The starting design was a 120-residue nanobody, modeled against a DUF433 domain-containing protein from Anaerolineae with all three CDRs and part of its framework in contact. Every structure and outcome here was computed rather than measured, so read each binding effect as a prediction.

Target: MADQPLTLDLTKYIEKRHFGERPHIRGRRIPVALIADARHKQALDITELMEAYTLTEAEVLAALLYYAENQAEIDRYERAYADASTEDWVAHGDDSFLLR

Starting design: QVQLQESGGGLVQAGGSLRLSCAASGSIFRIKSMDWDRQAPGKQRELVATIYGNGNTQYADSVKGRFTISRDNAKNTVYLQMNSLKPEDTAVYYCNAEIKLRGGVVRLYWGQGTQVTVSS

Numbering runs sequentially along each chain, not by an antibody scheme. The binder's D35, D37 and E98 formed salt bridges with target R17, R29 and R22. CDR1 lay against target W89, CDR2 against H18, F19 and Y81, and CDR3 against I30 and L34. Each design was made from, and compared with, the best so far, called the template.

The first design was I51V+R107K. In CDR2, I51 had packed on target W89, while R107 in CDR3 grazed target A52. This binder was predicted to be a hit comparable to the template. Both conservative replacements kept those contacts, which probably explains the tie, and neither was retained.

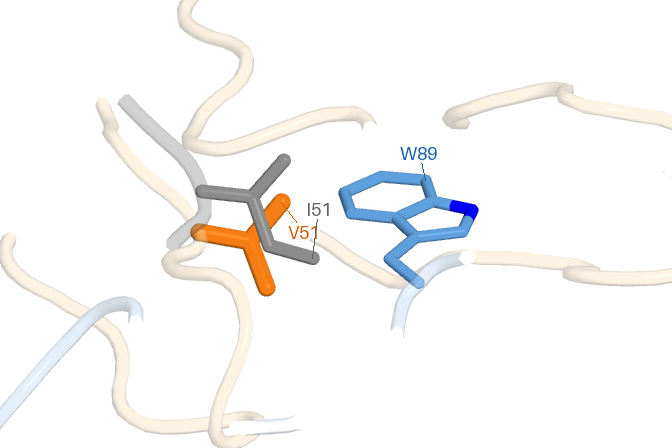
I51V beside target W89, with the old side chain gray, the new one orange and target residues blue. Throughout, dashed lines are the polar contacts of just the one model drawn; a bond that most other predictions lack is treated as absent in the text.

Next came S33T+D35K+Y52W+L108N. S33 had hydrogen-bonded to target Y81, D35 paired with R17, Y52 packed on H18, Y81 and A84, and L108 on I30. With these changes, binding would probably be compromised. No reliable pose emerged. Placing a positive charge beside an arginine, or a polar group on a hydrophobic patch, could each have contributed.

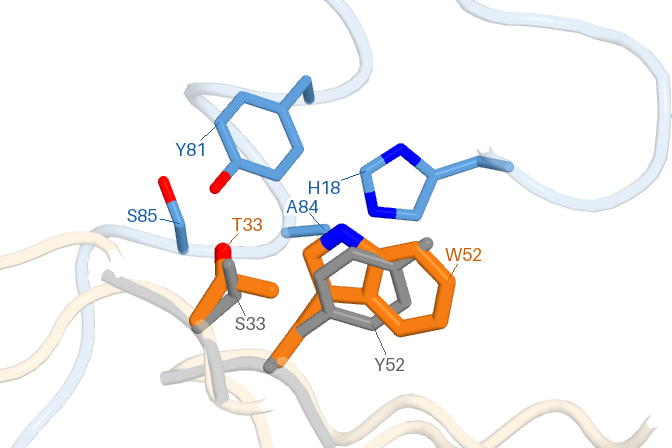
Y52W and S33T laid onto the template's pose, near target H18, Y81, A84 and S85.

G26Y+R30Y+N54G+R107M involved all three CDRs. R30 and N54 had hydrogen-bonded to the target backbone at E87 and A84, while G26 and R107 only brushed the target. The variant performed on par with the template in the prediction and was set aside. The new Y30 packed on target E87 and V90, and G54 kept the backbone-to-backbone bond, which needs no side chain. Gains and losses may have balanced.

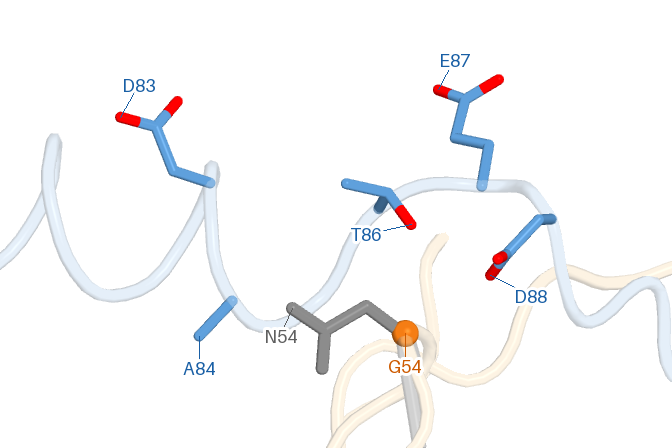
N54G with target D83, A84, T86, E87 and D88.

In Q58K+L108I, the old CDR2 glutamine had rested on target F19 and the CDR3 leucine on I30. Predicted binding improved, and this became the template. In a shifted pose, K58 still packed on F19 and added a salt bridge to E21, while I108 lay on target P31 and L34. Lysine plausibly suited its site by offering a hydrocarbon stem to the ring and a charged tip to the acid, though either change could have driven the gain.

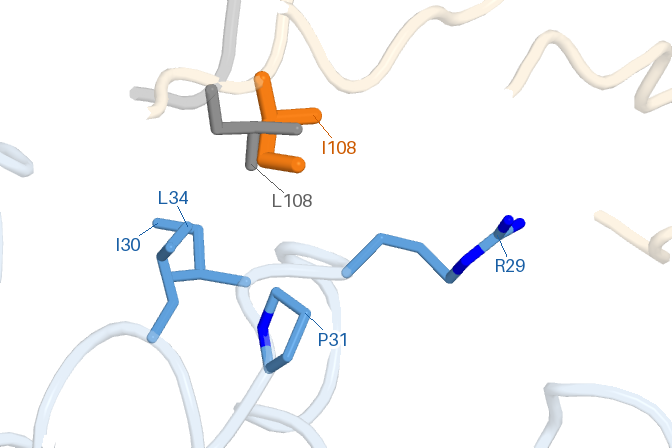
L108I with target R29, I30, P31 and L34.

D35Q+R102K altered D35, now paired with target R29, and R102, which packed on target L99. Adding these changes was expected to leave binding about the same, and the template stayed. Neither new residue held a steady contact, suggesting that both interactions were dispensable in this pose.

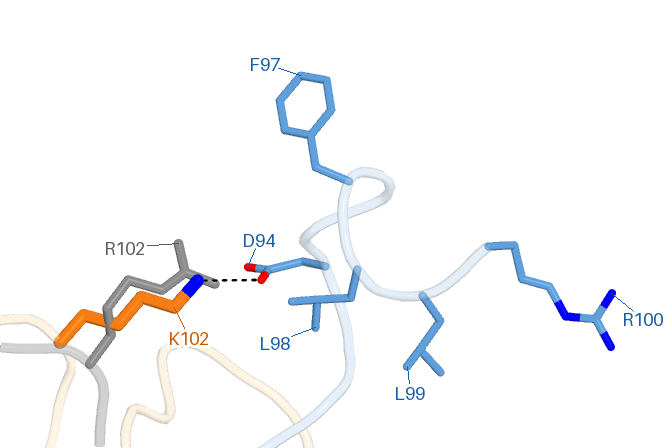
R102K near target F97, L98, L99 and R100.

D35E+T50V lengthened the same acid and removed the hydroxyl from T50, which had lightly touched target H18 and F19. The computed outcome was negative for binding. E35 reached target R17 and H18 instead of R29, V50 only grazed F19, and the binder's framework Q44 and R45 lost their bonds to R17. The rearranged polar network may have been a poorer trade.

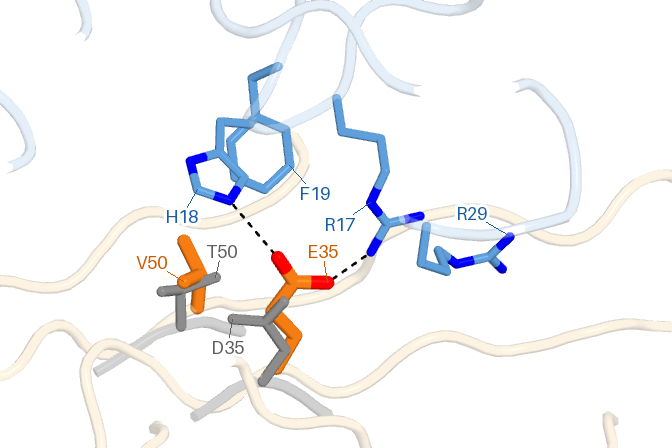
D35E and T50V among target R17, H18, F19 and R29.

K32R+M34W+G104L+V105L spanned CDR1 and CDR3. K32 had packed on target Y81 and S85, and M34 on W89; G104 had no steady partner, and V105 skimmed Q42. This binder was predicted to be a stronger hit and became the template. The pose moved, L105 packed on target Y53, and the binder's E98 gained packing on L34. That hydrophobic contact may have helped, but the result was hard to explain locally: W34 had no steady contact, L104 hardly any, and R32 sat near the like charge of target R22.

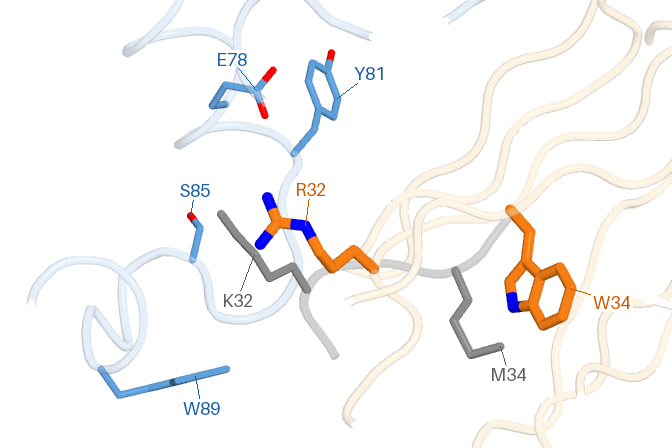
K32R and M34W with target E78, Y81, S85 and W89.

F29W enlarged a CDR1 residue that had no steady target contact. If it were made, binding would probably suffer. W29 barely reached target D94, and the pose shifted, with the binder's N54 trading its bond to the A80 backbone for one to A84. The larger ring may have disturbed how the loop sat.

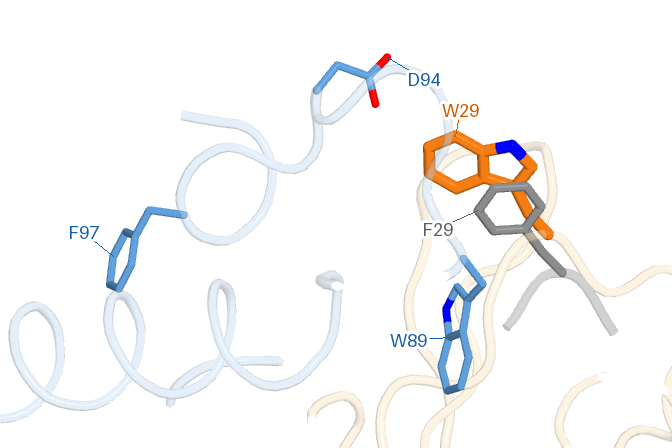
F29W near target W89, D94 and F97.

D35Y+Y52K replaced D35, then bonded to target H18 and R29, and Y52, which packed on H18 and Y81. The variant was predicted to perform worse than the template. Y35 packed on H18 and Y81 and hydrogen-bonded to R22, while K52 paired with E21 and packed on A80 and Y81. These contacts apparently did not make up for the original arrangement.

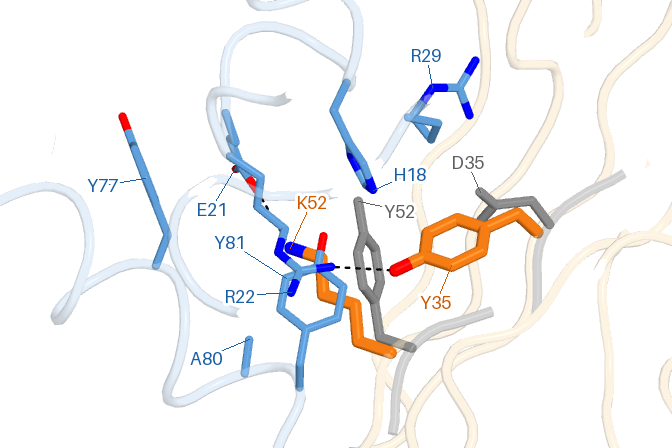
Y52K and D35Y with target H18, E21, R22, R29 and Y81.

Y52E+G53F changed that tyrosine along with G53, whose backbone had bonded to the backbone of target Y81. Modeled binding deteriorated. E52 kept contact with Y81 but not H18, and F53 found no steady partner. Losing either the aromatic packing or the backbone bond could have been responsible.

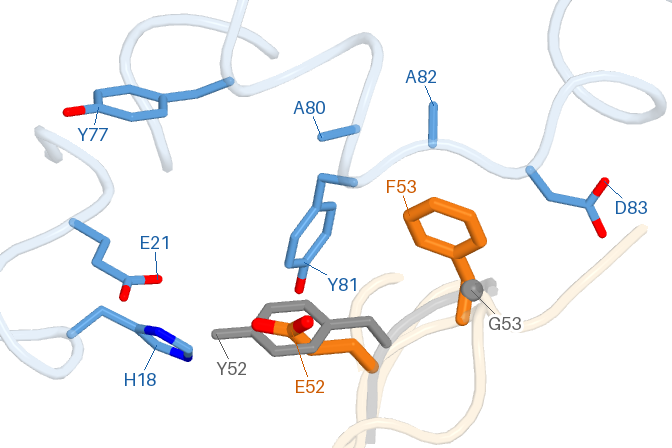
Y52E and G53F with target H18, A80, Y81, A82 and D83.

V106I added one carbon to a CDR3 residue that packed on target L34 and made a backbone hydrogen bond to Y53. This was expected to make binding tighter, and it was carried forward. I106 kept both interactions, and elsewhere the binder's R32 gained a salt bridge to target E78. Fuller packing or that new pair might account for the gain.

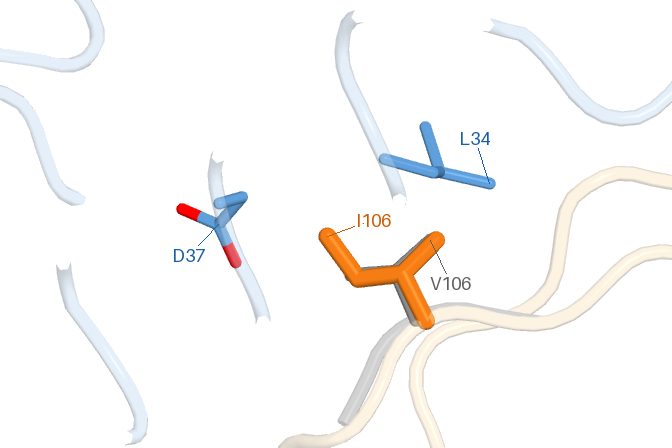
V106I beside target L34 and D37.

G53P+I106V replaced the glycine bonded to target Y81 and returned the residue on L34 to valine. The computed outcome was positive for binding, making this the template. P53 packed on target Y81, A82 and D83, V106 kept its contacts, and the bridge to E78 disappeared. Because the reversal left proline as the only difference from the template before V106I, the gain over that design belonged to G53P. Its compact ring probably fitted the surface and stiffened CDR2.

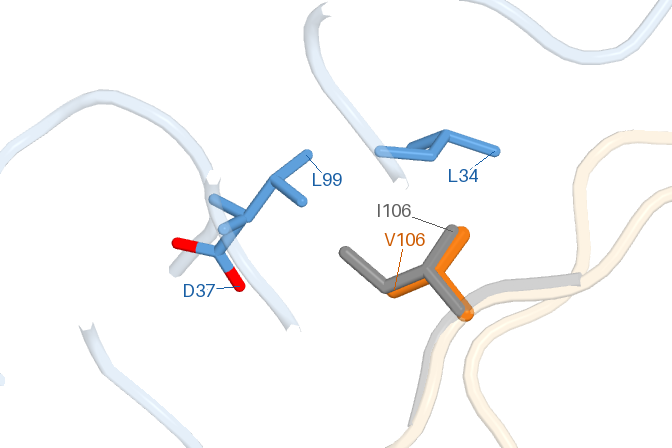
I106V with target L34, D37 and L99.

E98D shortened the CDR3 acid that paired with target R22 and packed on L34. This binder was predicted to be a far weaker hit. D98 kept the salt bridge but lost the packing, and the binder's P53 lost contact with A82. Charge alone was apparently insufficient: glutamate's extra methylene likely let it serve both partners.

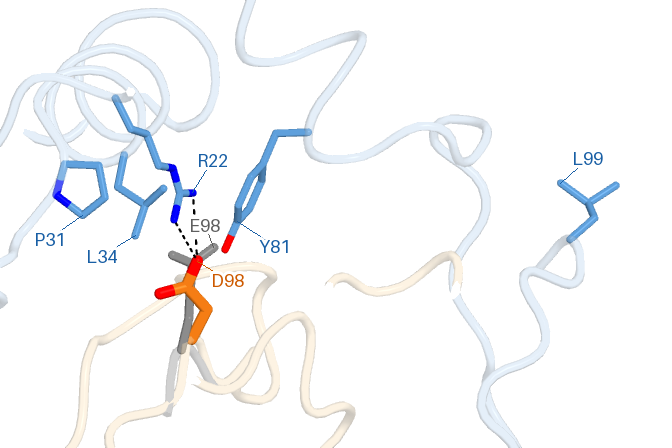
E98D with target R22, P31, L34 and Y81.

T50E+Y52K altered two CDR2 residues that packed on target H18, with T50 also hydrogen-bonding to it and Y52 contacting Y77 and Y81. Binding would probably be impaired by this pair. E50 bonded to H18 and Y81, but K52 packed only on A80 and Y81. As the pose shifted, the binder's D35 and N54 lost their bonds to H18 and A80. Flexible charged chains may have fitted this aromatic cluster less well.

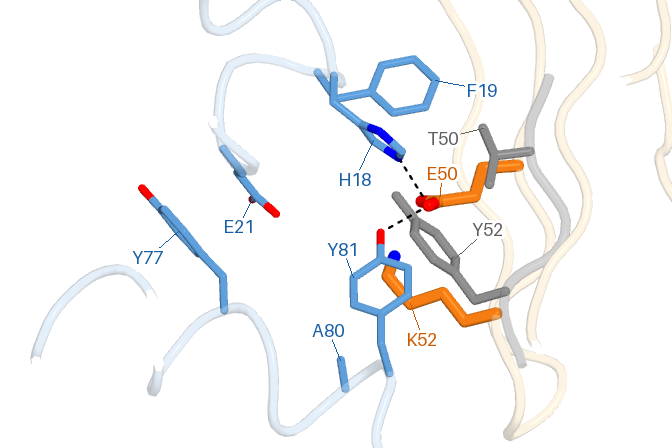
Y52K and T50E with target H18, F19, Y77, A80 and Y81.

In D35G+T50E+Y59F+V106L, D35 had engaged target H18 and R29, T50 had bonded to H18, Y59 had grazed F19, and V106 had packed on L34. The variant performed far worse in the prediction. G35 made no steady contact, though E50 took over the bridge to R29; F59 and L106 kept their predecessors' contacts. The pose shifted, pulling the binder's Y52 off H18 and P53 off Y81 and A82, which may explain the drop.

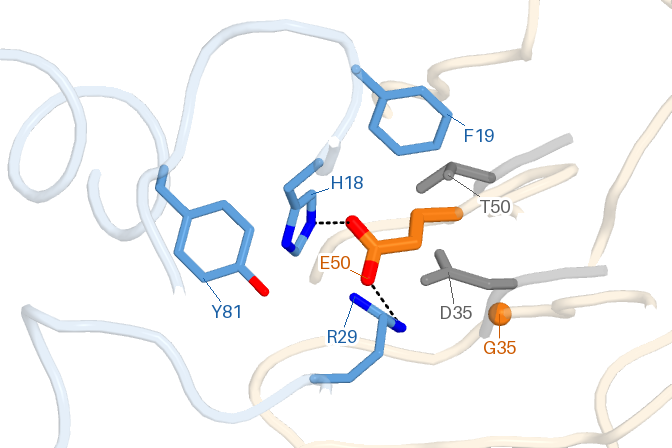
T50E and D35G with target H18, F19, R29 and Y81.

Y59F+R107F changed the tyrosine at the edge of target F19 and R107, now hydrogen-bonded to the target's A52 backbone. Predicted binding declined. F59 still grazed F19, and F107 packed on target A52 and Y53, but its ring could not donate a hydrogen bond. The binder's D35 also lost R29, and its T50 and Y52 each lost an interaction with H18, so the cost may have arisen at a distance.

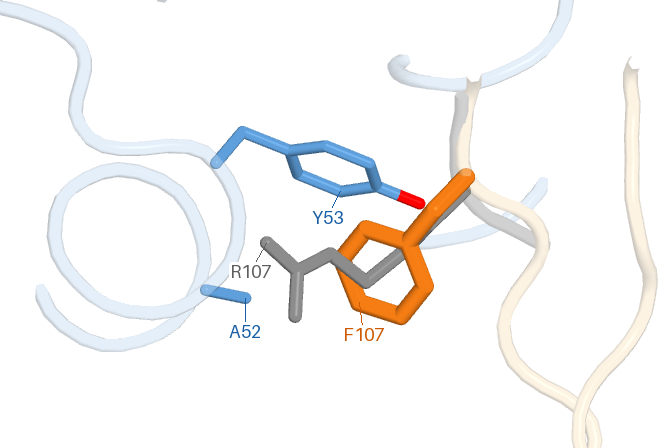
R107F beside target A52 and Y53.

R32W+D35L+R107I+I108F made four positions more hydrophobic or aromatic. R32 had sat near target R22, D35 bonded to H18 and R29, R107 bonded to A52, and I108 packed on P31 and L34. Together the changes were expected to make binding far weaker. The complex could not be modeled with confidence, so lost polar bonds and crowding remained only possible causes.

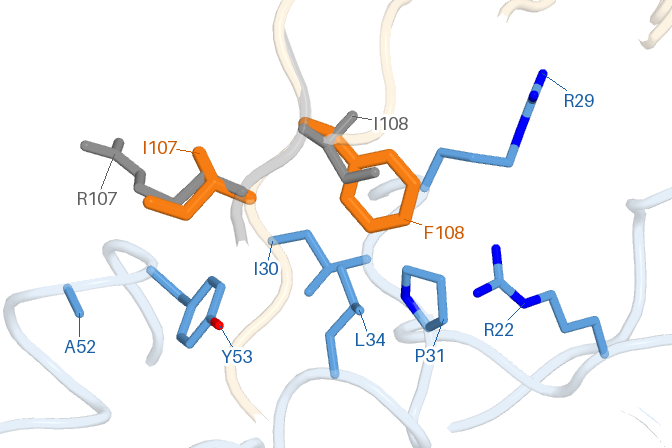
I108F and R107I laid onto the template's pose, near target P31, L34, A52 and Y53.

R32K+D35G+N56R+L105Y changed the same two CDR1 residues, plus N56, which packed on target Y81, and L105, now loosely touching target A38, L44, A52 and Y53. The computed outcome was strongly negative for binding. No dependable pose was found, leaving no contacts to explain it or to single out one change.

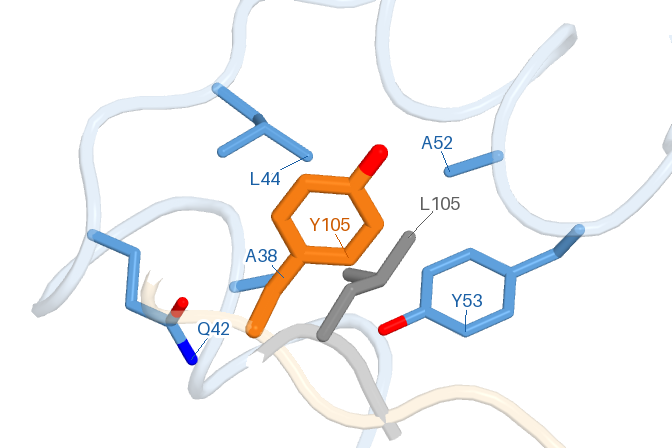
L105Y with target A38, Q42, L44, A52 and Y53.

The best design overall was the template produced by G53P+I106V. It carried K32R+M34W+G53P+Q58K+G104L+V105L+L108I relative to the start and was predicted to bind far better, with a confidently modeled interface.

Final design: QVQLQESGGGLVQAGGSLRLSCAASGSIFRIRSWDWDRQAPGKQRELVATIYPNGNTKYADSVKGRFTISRDNAKNTVYLQMNSLKPEDTAVYYCNAEIKLRGLLVRIYWGQGTQVTVSS

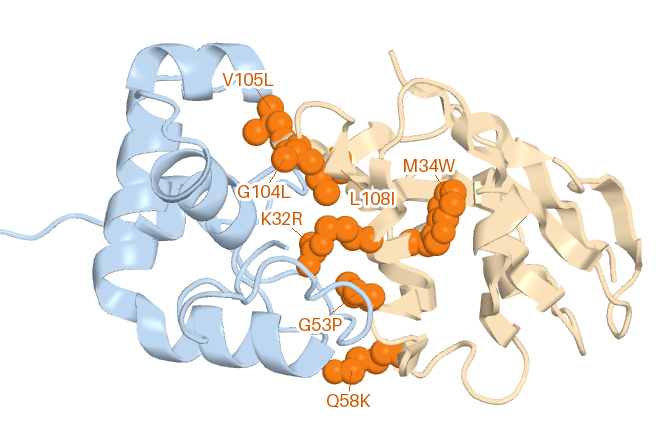
The whole final complex, with the target pale blue, the binder pale orange and side chains that differ from the start as orange spheres.

The predictions favored a binder that covered two regions of this target. Around target H18, F19 and Y81, they favored CDR2 with a small hydroxyl-bearing threonine at 50, tyrosine at 52, proline at 53, N54 bonding to the target backbone, and a lysine at 58 reaching E21. Around target P31, L34 and Y53, they favored branched aliphatic side chains at binder positions 106 and 108, with R107 bonding to the A52 backbone. Acids met the target's arginines: glutamate at 98 was long enough for both R22 and L34, while D35 and D37 paired with R29. Aspartate remained the favored choice at 35, although glutamine was tolerated in an earlier template.

The clearest changes to avoid, each tested alone, were shortening E98 and enlarging F29 to tryptophan. Designs that replaced Y52 or T50 were also consistently predicted to bind less well, though always with other changes present. New salt bridges did not guarantee a predicted gain, particularly when existing packing on target H18 was lost.